Editing a two-helix minibinder against ribose-5-phosphate isomerase A

This site on ribose-5-phosphate isomerase A from Methylorubrum populi posed a mixed chemical problem. One part offered a tryptophan among alanines on a helix, while the adjoining loops presented backbone groups and side chains of both charges. A binder had to cover the nonpolar patch while accommodating polar groups that water already satisfied well. All structures and binding outcomes here came from computation, with no experimental measurement behind them.

Target sequence: MSAPDLKRAAAERAIPLVEDGMRLGIGTGSTAAAFIALLGERVRAGLTVTGVPTSEATRIACEREGIPLATLEELPELDLTIDGADEVDGNLRLIKGGGAALLREKIVAAASRRMVVIADASKRVETLGAFPLPVEVNLFGIGATTRAVEAAVAAAGCIGEIVRRLDKAGQPVLTDGGHALLDLRLGRIPDPEALSARLWAVPGVVEHGLFLGIADAAILAAAEGDQAVVSVLGRL

Starting binder sequence: SDALRELRRFYARRQMELRREYLSFIAENPGLSPEDREAAFQRFAGALADLKAVYLEVKEELEEEERRRAAQ

Backbone model:
Amino acid sequence: MSAPDLKRAAAERAIPLVEDGMRLGIGTGSTAAAFIALLGERVRAGLTVTGVPTSEATRIACEREGIPLATLEELPELDLTIDGADEVDGNLRLIKGGGAALLREKIVAAASRRMVVIADASKRVETLGAFPLPVEVNLFGIGATTRAVEAAVAAAGCIGEIVRRLDKAGQPVLTDGGHALLDLRLGRIPDPEALSARLWAVPGVVEHGLFLGIADAAILAAAEGDQAVVSVLGRL
Amino acid sequence: SDALRELRRFYARRQMELRREYLSFIAENPGLSPEDREAAFQRFAGALADLKAVYLEVKEELEEEERRRAAQ
């Protein structure tokens, strides 16, 4: 007996949202990869879309699937972004950035009329923060920036360890934008809007993984026995 | 609709402008007392909250209008 493929099930439910002629923001991560594969099948069968990828990894995956691509400079207004999330709460607030693409993901989503999250249901939480919150920071002055982020965390009523992210080889991660990542192991973020403002007040912060007021819906897939059951938070 | 897309662009632009104004103010006033620095932050945070409230109100109005037109 095999567990159902929840990432594929969530991605499958998102495919009918894609219409001919759409300008798509295409997300990053394993659930987005499932969506890219399914979208590629539709494009090869005649679906006409143009995608704007959120990362180099996504660009490469889309090219392999034959999905036509543009840059955001070429296509600055998008109809729909499909992307994953590390957490989603009941008010469609997200943590993103586990895949190190949060900056481009936020920019692409902001250029879209709608953003729809696809995820397995384990990502639905009551209070954000069990997943470490990524913060993208400039390399220049990173020690000072880290101390300022510590102060911002405390001022927002949060407590936790701040860790500079390392890659598989044990080297500091460098994002597609040439920045470092700090992972804030907070456990709980009772007021995401307050924390967001405090982080934005730090000069060395480029952006953070709290996606507030950006997602319009979330498609969540859960296992029910050996079947996948899909539910929707928000409006499709 | 173009109106919803324009609203999202406006919201994103205003957030960036508010952040820029705050960071510029702090950089130009390095001798601020802790109390004055916190007051500046509170004005920035308040402006973001006001912007969000207006954004959400207008967004809901536009989405309702789209539903009404679709029902005709």

The binder had 72 residues and met the target with two helices. Each variant was made from, and compared with, the best design up to that point, called the parent.

The first variant combined R9I and E38L. Binder Arg9, on the first helix, had formed a salt bridge with target Glu77, and Glu38, on the second, another with target Arg198. The pair was predicted to impair binding severely. No reliable complex emerged. Nonpolar side chains cannot pair with charges, which may explain the loss, though the share of each edit was unknown.

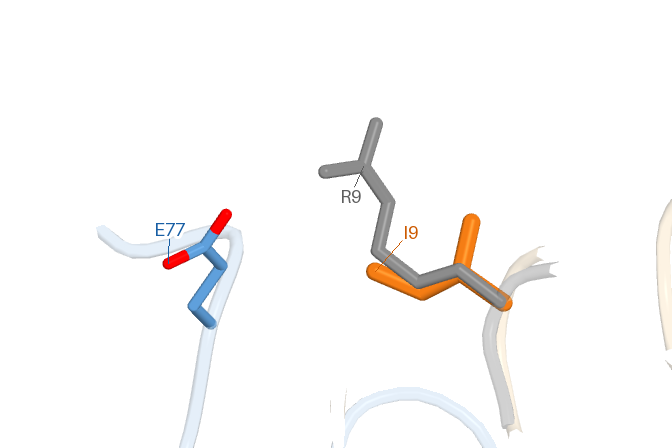
R9I near target Glu77, with the variant laid onto the parent's pose, the old side chain gray, the new one orange and the target blue. The close-ups each come from a single predicted structure, whose polar contacts are dashed; the text counts only contacts that most of the models share.

Next came F41M with R67F, both on the second helix. Binder Phe41 had rested against target Ala197, Arg198 and Ala201, while Arg67 lay near the similarly charged target Arg235. This variant was computed to be highly unfavorable. Met41 kept Ala197 and Arg198 but lost Ala201, and Phe67 found no lasting partner, although binder Arg9 now lay against Glu77. A flexible methionine may have covered the helix less well than a broad ring.

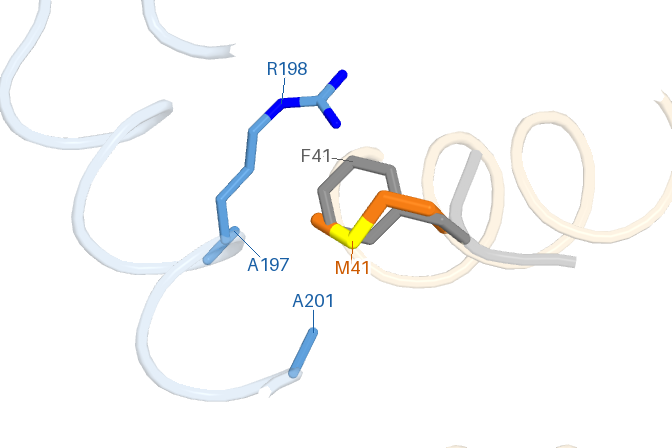
F41M beside target Ala197, Arg198 and Ala201.

R8E was paired with K52F. Binder Arg8 had hydrogen-bonded to the backbone of target Ser112 and Ile214, leaned on Arg113 and bridged to Asp216, and binder Lys52 had paired with target Glu193. Predicted binding fell sharply, and the binder could not be placed with confidence. Glutamate cannot donate hydrogen bonds to backbone carbonyls and would repel Asp216, a plausible cause, although K52F may have contributed.

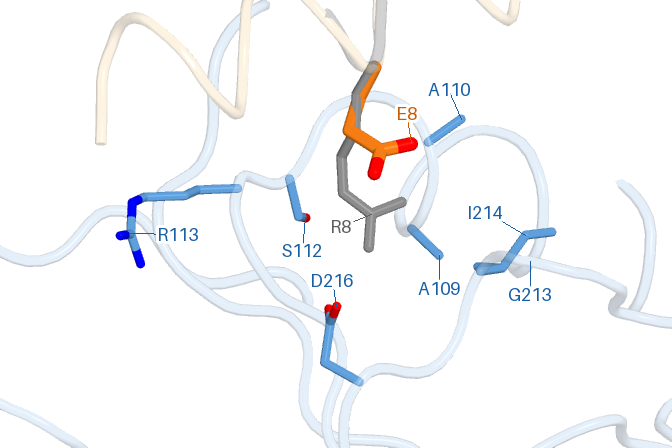
R8E laid onto the parent's pose, near target Ser112, Arg113, Ile214 and Asp216.

E38K and E66N changed two binder glutamates that had formed salt bridges with target Arg198 and Arg113, respectively. Together they were computed to be strongly unfavorable. The binding position became uncertain, perhaps because one attraction had turned into a repulsion while the other was lost.

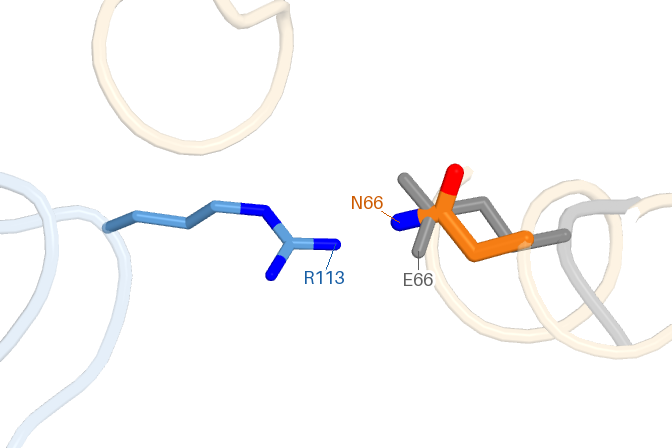
E66N beside target Arg113.

Another variant carried R19K and F41L. Binder Arg19, on the first helix, had lain against target Trp200 and hydrogen-bonded to the backbone of Trp200, Val202 and Val205, while Phe41 covered the neighboring helical surface. The edits were predicted to impair binding greatly, and no trustworthy arrangement was found. Lysine keeps the charge but lacks arginine's flat array of donors, and leucine is smaller than phenylalanine, so either could have mattered.

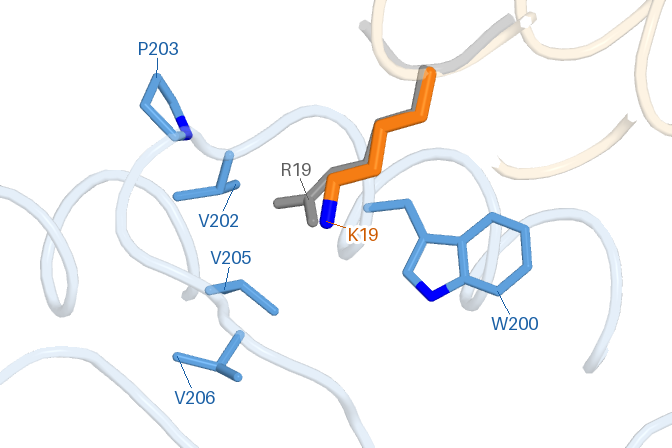
R19K among target Trp200, Val202, Pro203 and Val205.

R9Q came with I26M, both on the first helix. Binder Arg9 had paired with target Glu77, whereas Ile26 had no persistent contact. The combination was predicted to improve binding and became the parent. Gln9 only grazed target Pro76, Glu77, Ala110 and Ala111, and Met26 stayed clear. The Arg9 salt bridge was evidently dispensable, and in this model binder Arg5 paired with Glu77. Neither edit could be credited alone.

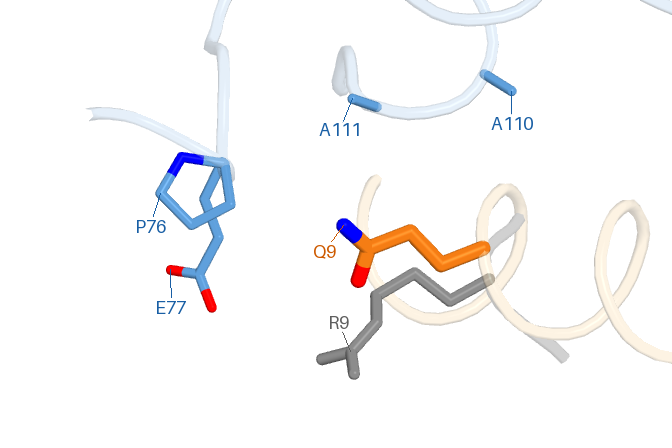
R9Q near target Pro76, Glu77, Ala110 and Ala111.

R8V and K52N followed. In the new parent, binder Arg8 had bonded to the backbone of target Ser112, Arg113 and Ile214 and paired with Asp216, while Lys52 still bridged to Glu193. The result was computed to be very unfavorable. Val8 rested only on target Ala110, and Asn52 had no regular partner. Binder Leu23 and Leu48 also lost their contacts with target Ala201 and Ala197, respectively, suggesting that removing polar anchors had loosened the wider interface.

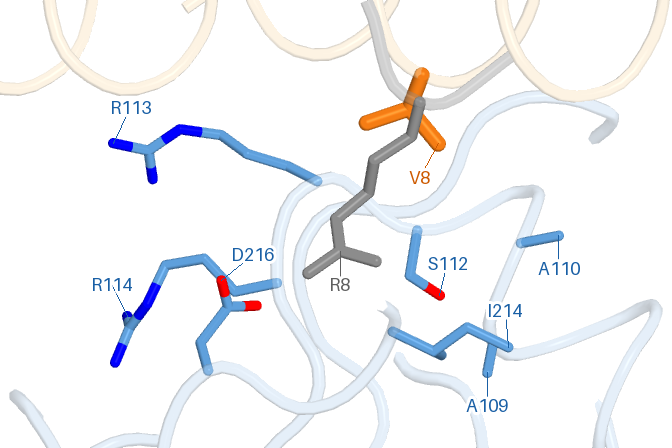
R8V near target Ala110, Ser112, Arg113, Ile214 and Asp216.

A47G and V54A trimmed two residues of the second binder helix, neither in sustained contact with the target. Predicted binding was essentially unchanged, and the parent was kept. The smaller residues made no lasting contacts either, consistent with little role in recognition.

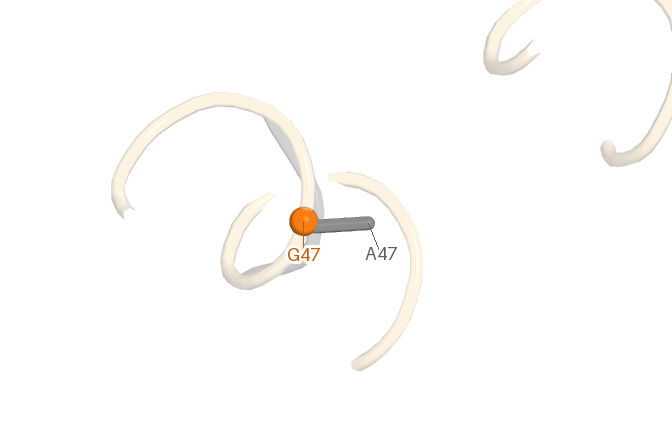
A47G, with no target residue close enough to be drawn.

A12L was combined with F41D. Binder Ala12, on the first helix, had just brushed target Ala110, and Phe41 had covered Ala197, Arg198 and Ala201. The variant was predicted to impair binding heavily. It gave no dependable complex. Aspartate probably suited the alanine patch poorly despite the nearby arginine, and leucine may have crowded position 12.

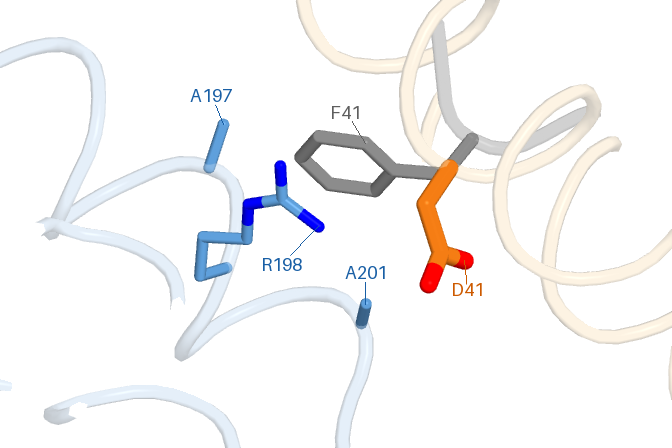
F41D beside target Ala197, Arg198 and Ala201.

In the variant with Q15L and R67S, the original binder Gln15 had lain against target Trp200, and Arg67 near target Arg235. This pair was computed to be unfavorable. Leu15 still met Trp200, which gained binder Met16 as a neighbor but lost Leu48, and Ser67 made no stable contact. The packing around the tryptophan may have shifted for the worse, and removing a like charge brought no net rescue.

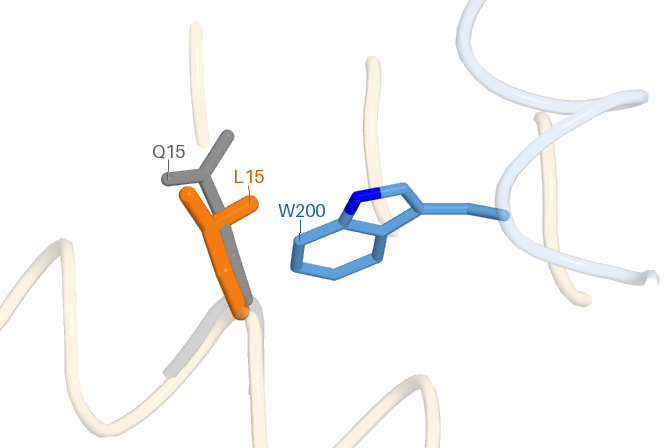
Q15L against target Trp200.

R8E returned, now with Q15F. Binder Arg8 had held the target loops around Ser112 and Asp216, and Gln15 had touched Trp200. A large loss of binding was predicted, with no convincing placement of the binder. Every replacement of Arg8 had now accompanied a steep decline, pointing to its charge and hydrogen bonds, though it was never edited alone.

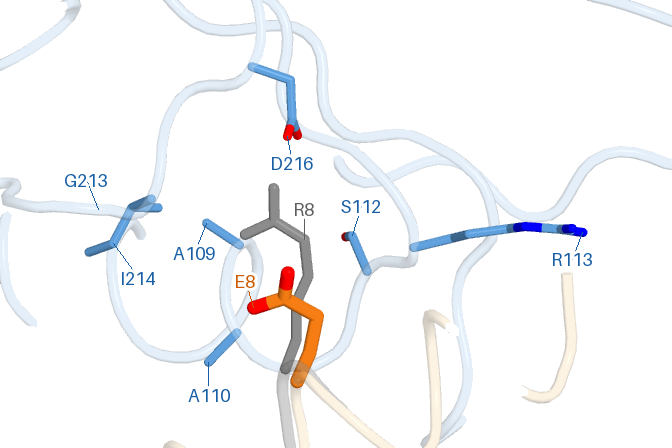
R8E on the parent's pose, with target Ser112, Arg113, Ile214 and Asp216.

R5E and E60L were tried together. Binder Arg5 had paired with target Glu77 and contacted Leu78, Ser112 and Arg113, with Arg23 nearby, while binder Glu60 had only skimmed target Arg235. The variant was computed to be markedly unfavorable, and its orientation on the target was unresolved. Repulsion from Glu77 may have outweighed any attraction to the target arginines, and Leu60 offered Arg235 no charged partner.

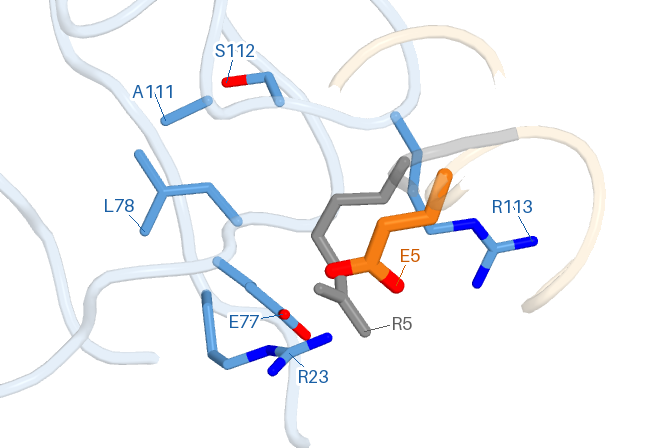
R5E near target Arg23, Glu77, Leu78, Ser112 and Arg113.

K52Q was made alone, replacing the binder lysine that had bridged to target Glu193. It was computed to be favorable and was carried forward. Gln52 made only light contact with target Glu193, Leu212 and Gly213. An exposed salt bridge can be worth little, and a neutral amide may have been easier to accommodate here. The earlier losses with K52F and K52N therefore looked more likely to stem from their accompanying Arg8 edits.

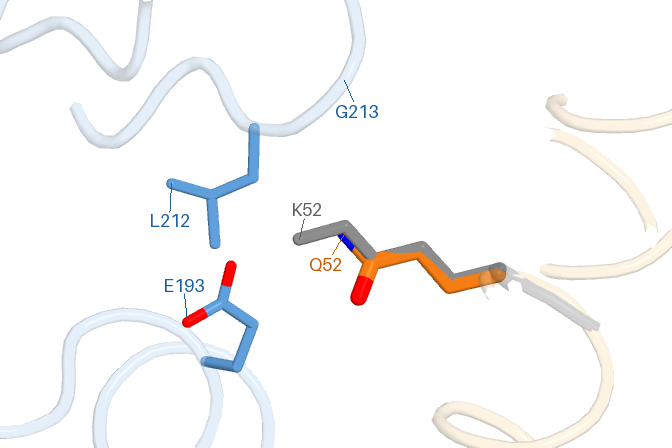
K52Q near target Glu193, Leu212 and Gly213.

S24G was joined with Y55R. Binder Ser24, on the first helix, had no consistent contact, and Tyr55, on the second, had hydrogen-bonded to the backbone of target Gly213. The edits were predicted to impair binding. Arg55 kept that bond, Gly24 remained away from the target, and binder Arg5 gained a contact with target Ala111. The contacts did not explain the decline, though glycine can weaken a helix.

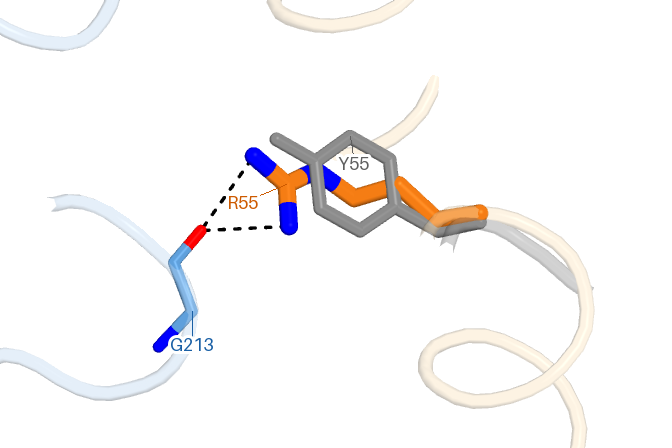
Y55R beside target Gly213.

Y22F and K59R altered binder Tyr22, which had rested on target Ala201, and Lys59, which had paired with target Asp216. The pair was computed to be about neutral, so the parent stayed. Phe22 kept its contact, and Arg59 kept the salt bridge while adding a backbone hydrogen bond to target Gly213. Preserving the ring and the charge apparently sufficed.

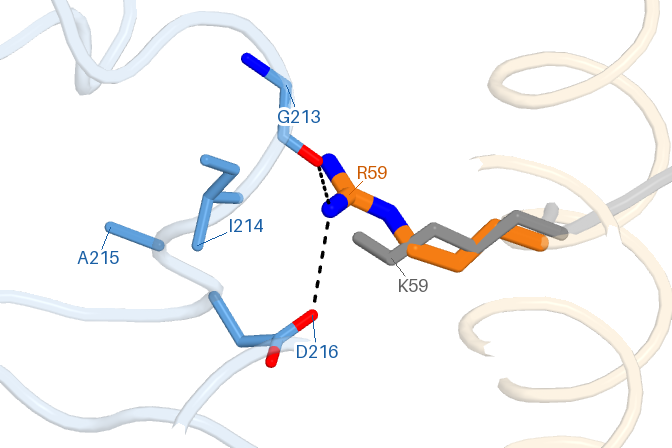
K59R near target Gly213 and Asp216.

L7N and D50E changed one residue on each binder helix, neither of which had touched the target consistently. They were predicted to improve binding, and this variant became the parent. Neither new side chain made lasting contact, but binder Tyr11 gained a hydrogen bond to the backbone of target Leu212. A small adjustment of the helices might have been responsible, although the effect could not be assigned to either edit.

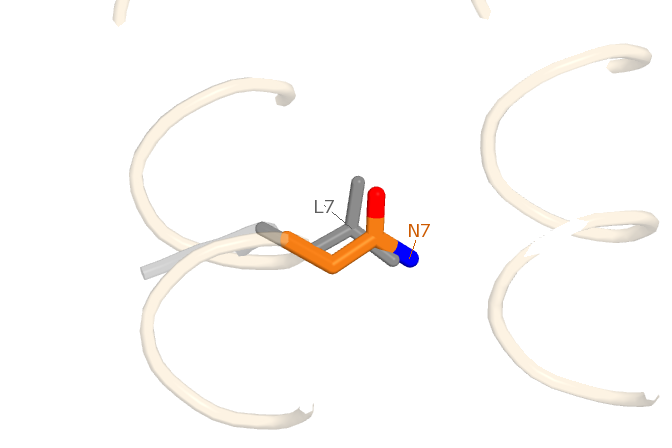
L7N, with no target residue within drawing distance.

F44A, on its own, changed a phenylalanine of the second binder helix that had lain against target Trp200. The edit was computed to be unfavorable. Ala44 still touched Trp200, and binder Leu18 now did too, but Gln15 lost that contact, Leu23 left target Ala201 and the Tyr11 hydrogen bond disappeared. The ring seemed to support the surrounding interface as well as cover the tryptophan.

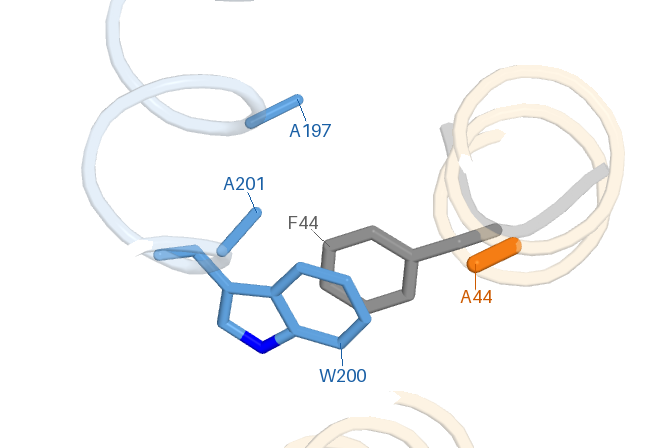
F44A beside target Ala197, Trp200 and Ala201.

F44D replaced the same binder phenylalanine next to target Trp200. It was predicted to impair binding drastically, and no credible complex was obtained. The extra damage relative to alanine probably reflected the cost of placing a charge against a nonpolar surface.

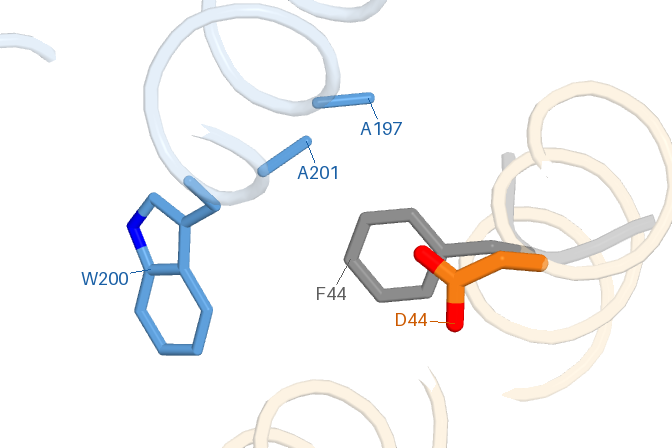
F44D beside target Ala197, Trp200 and Ala201.

The best design overall carried L7N, R9Q, I26M, D50E and K52Q. It was predicted to bind far better than the starting design, with a confidently modelled interface.

Final binder sequence: SDALRENRQFYARRQMELRREYLSFMAENPGLSPEDREAAFQRFAGALAELQAVYLEVKEELEEEERRRAAQ

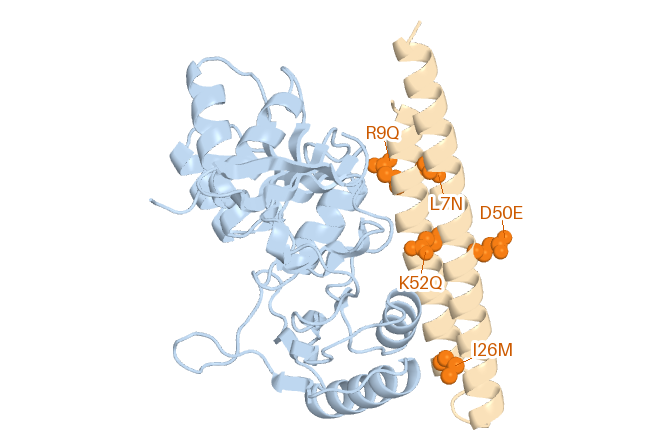
The final complex, with the target pale blue, the binder pale orange and side chains that differ from the start shown as orange spheres.

The predictions favored nonpolar cover over target Ala197, Trp200 and Ala201, supplied by binder Phe41, Phe44, Leu48, Leu23 and an aromatic residue at 22, with Gln15 alongside. The evidence was cleanest for a large ring at 44. They also favored arginines at binder positions 8 and 19 to hydrogen-bond to the target backbone, though these were tested only in paired edits. Charge matching in the best model came from binder Arg5 facing target Glu77, Arg8 and a basic residue at 59 facing Asp216, and glutamates at 38, 60 and 66 facing Arg198, Arg235 and Arg113.

At the margins, neutral glutamine was preferred at 52 and accepted at 9, so not every salt bridge was worth keeping. The changes to avoid, on these predictions, were shrinking the phenylalanines, putting acids on the nonpolar patch, replacing the backbone-binding arginines and reversing the matched charges.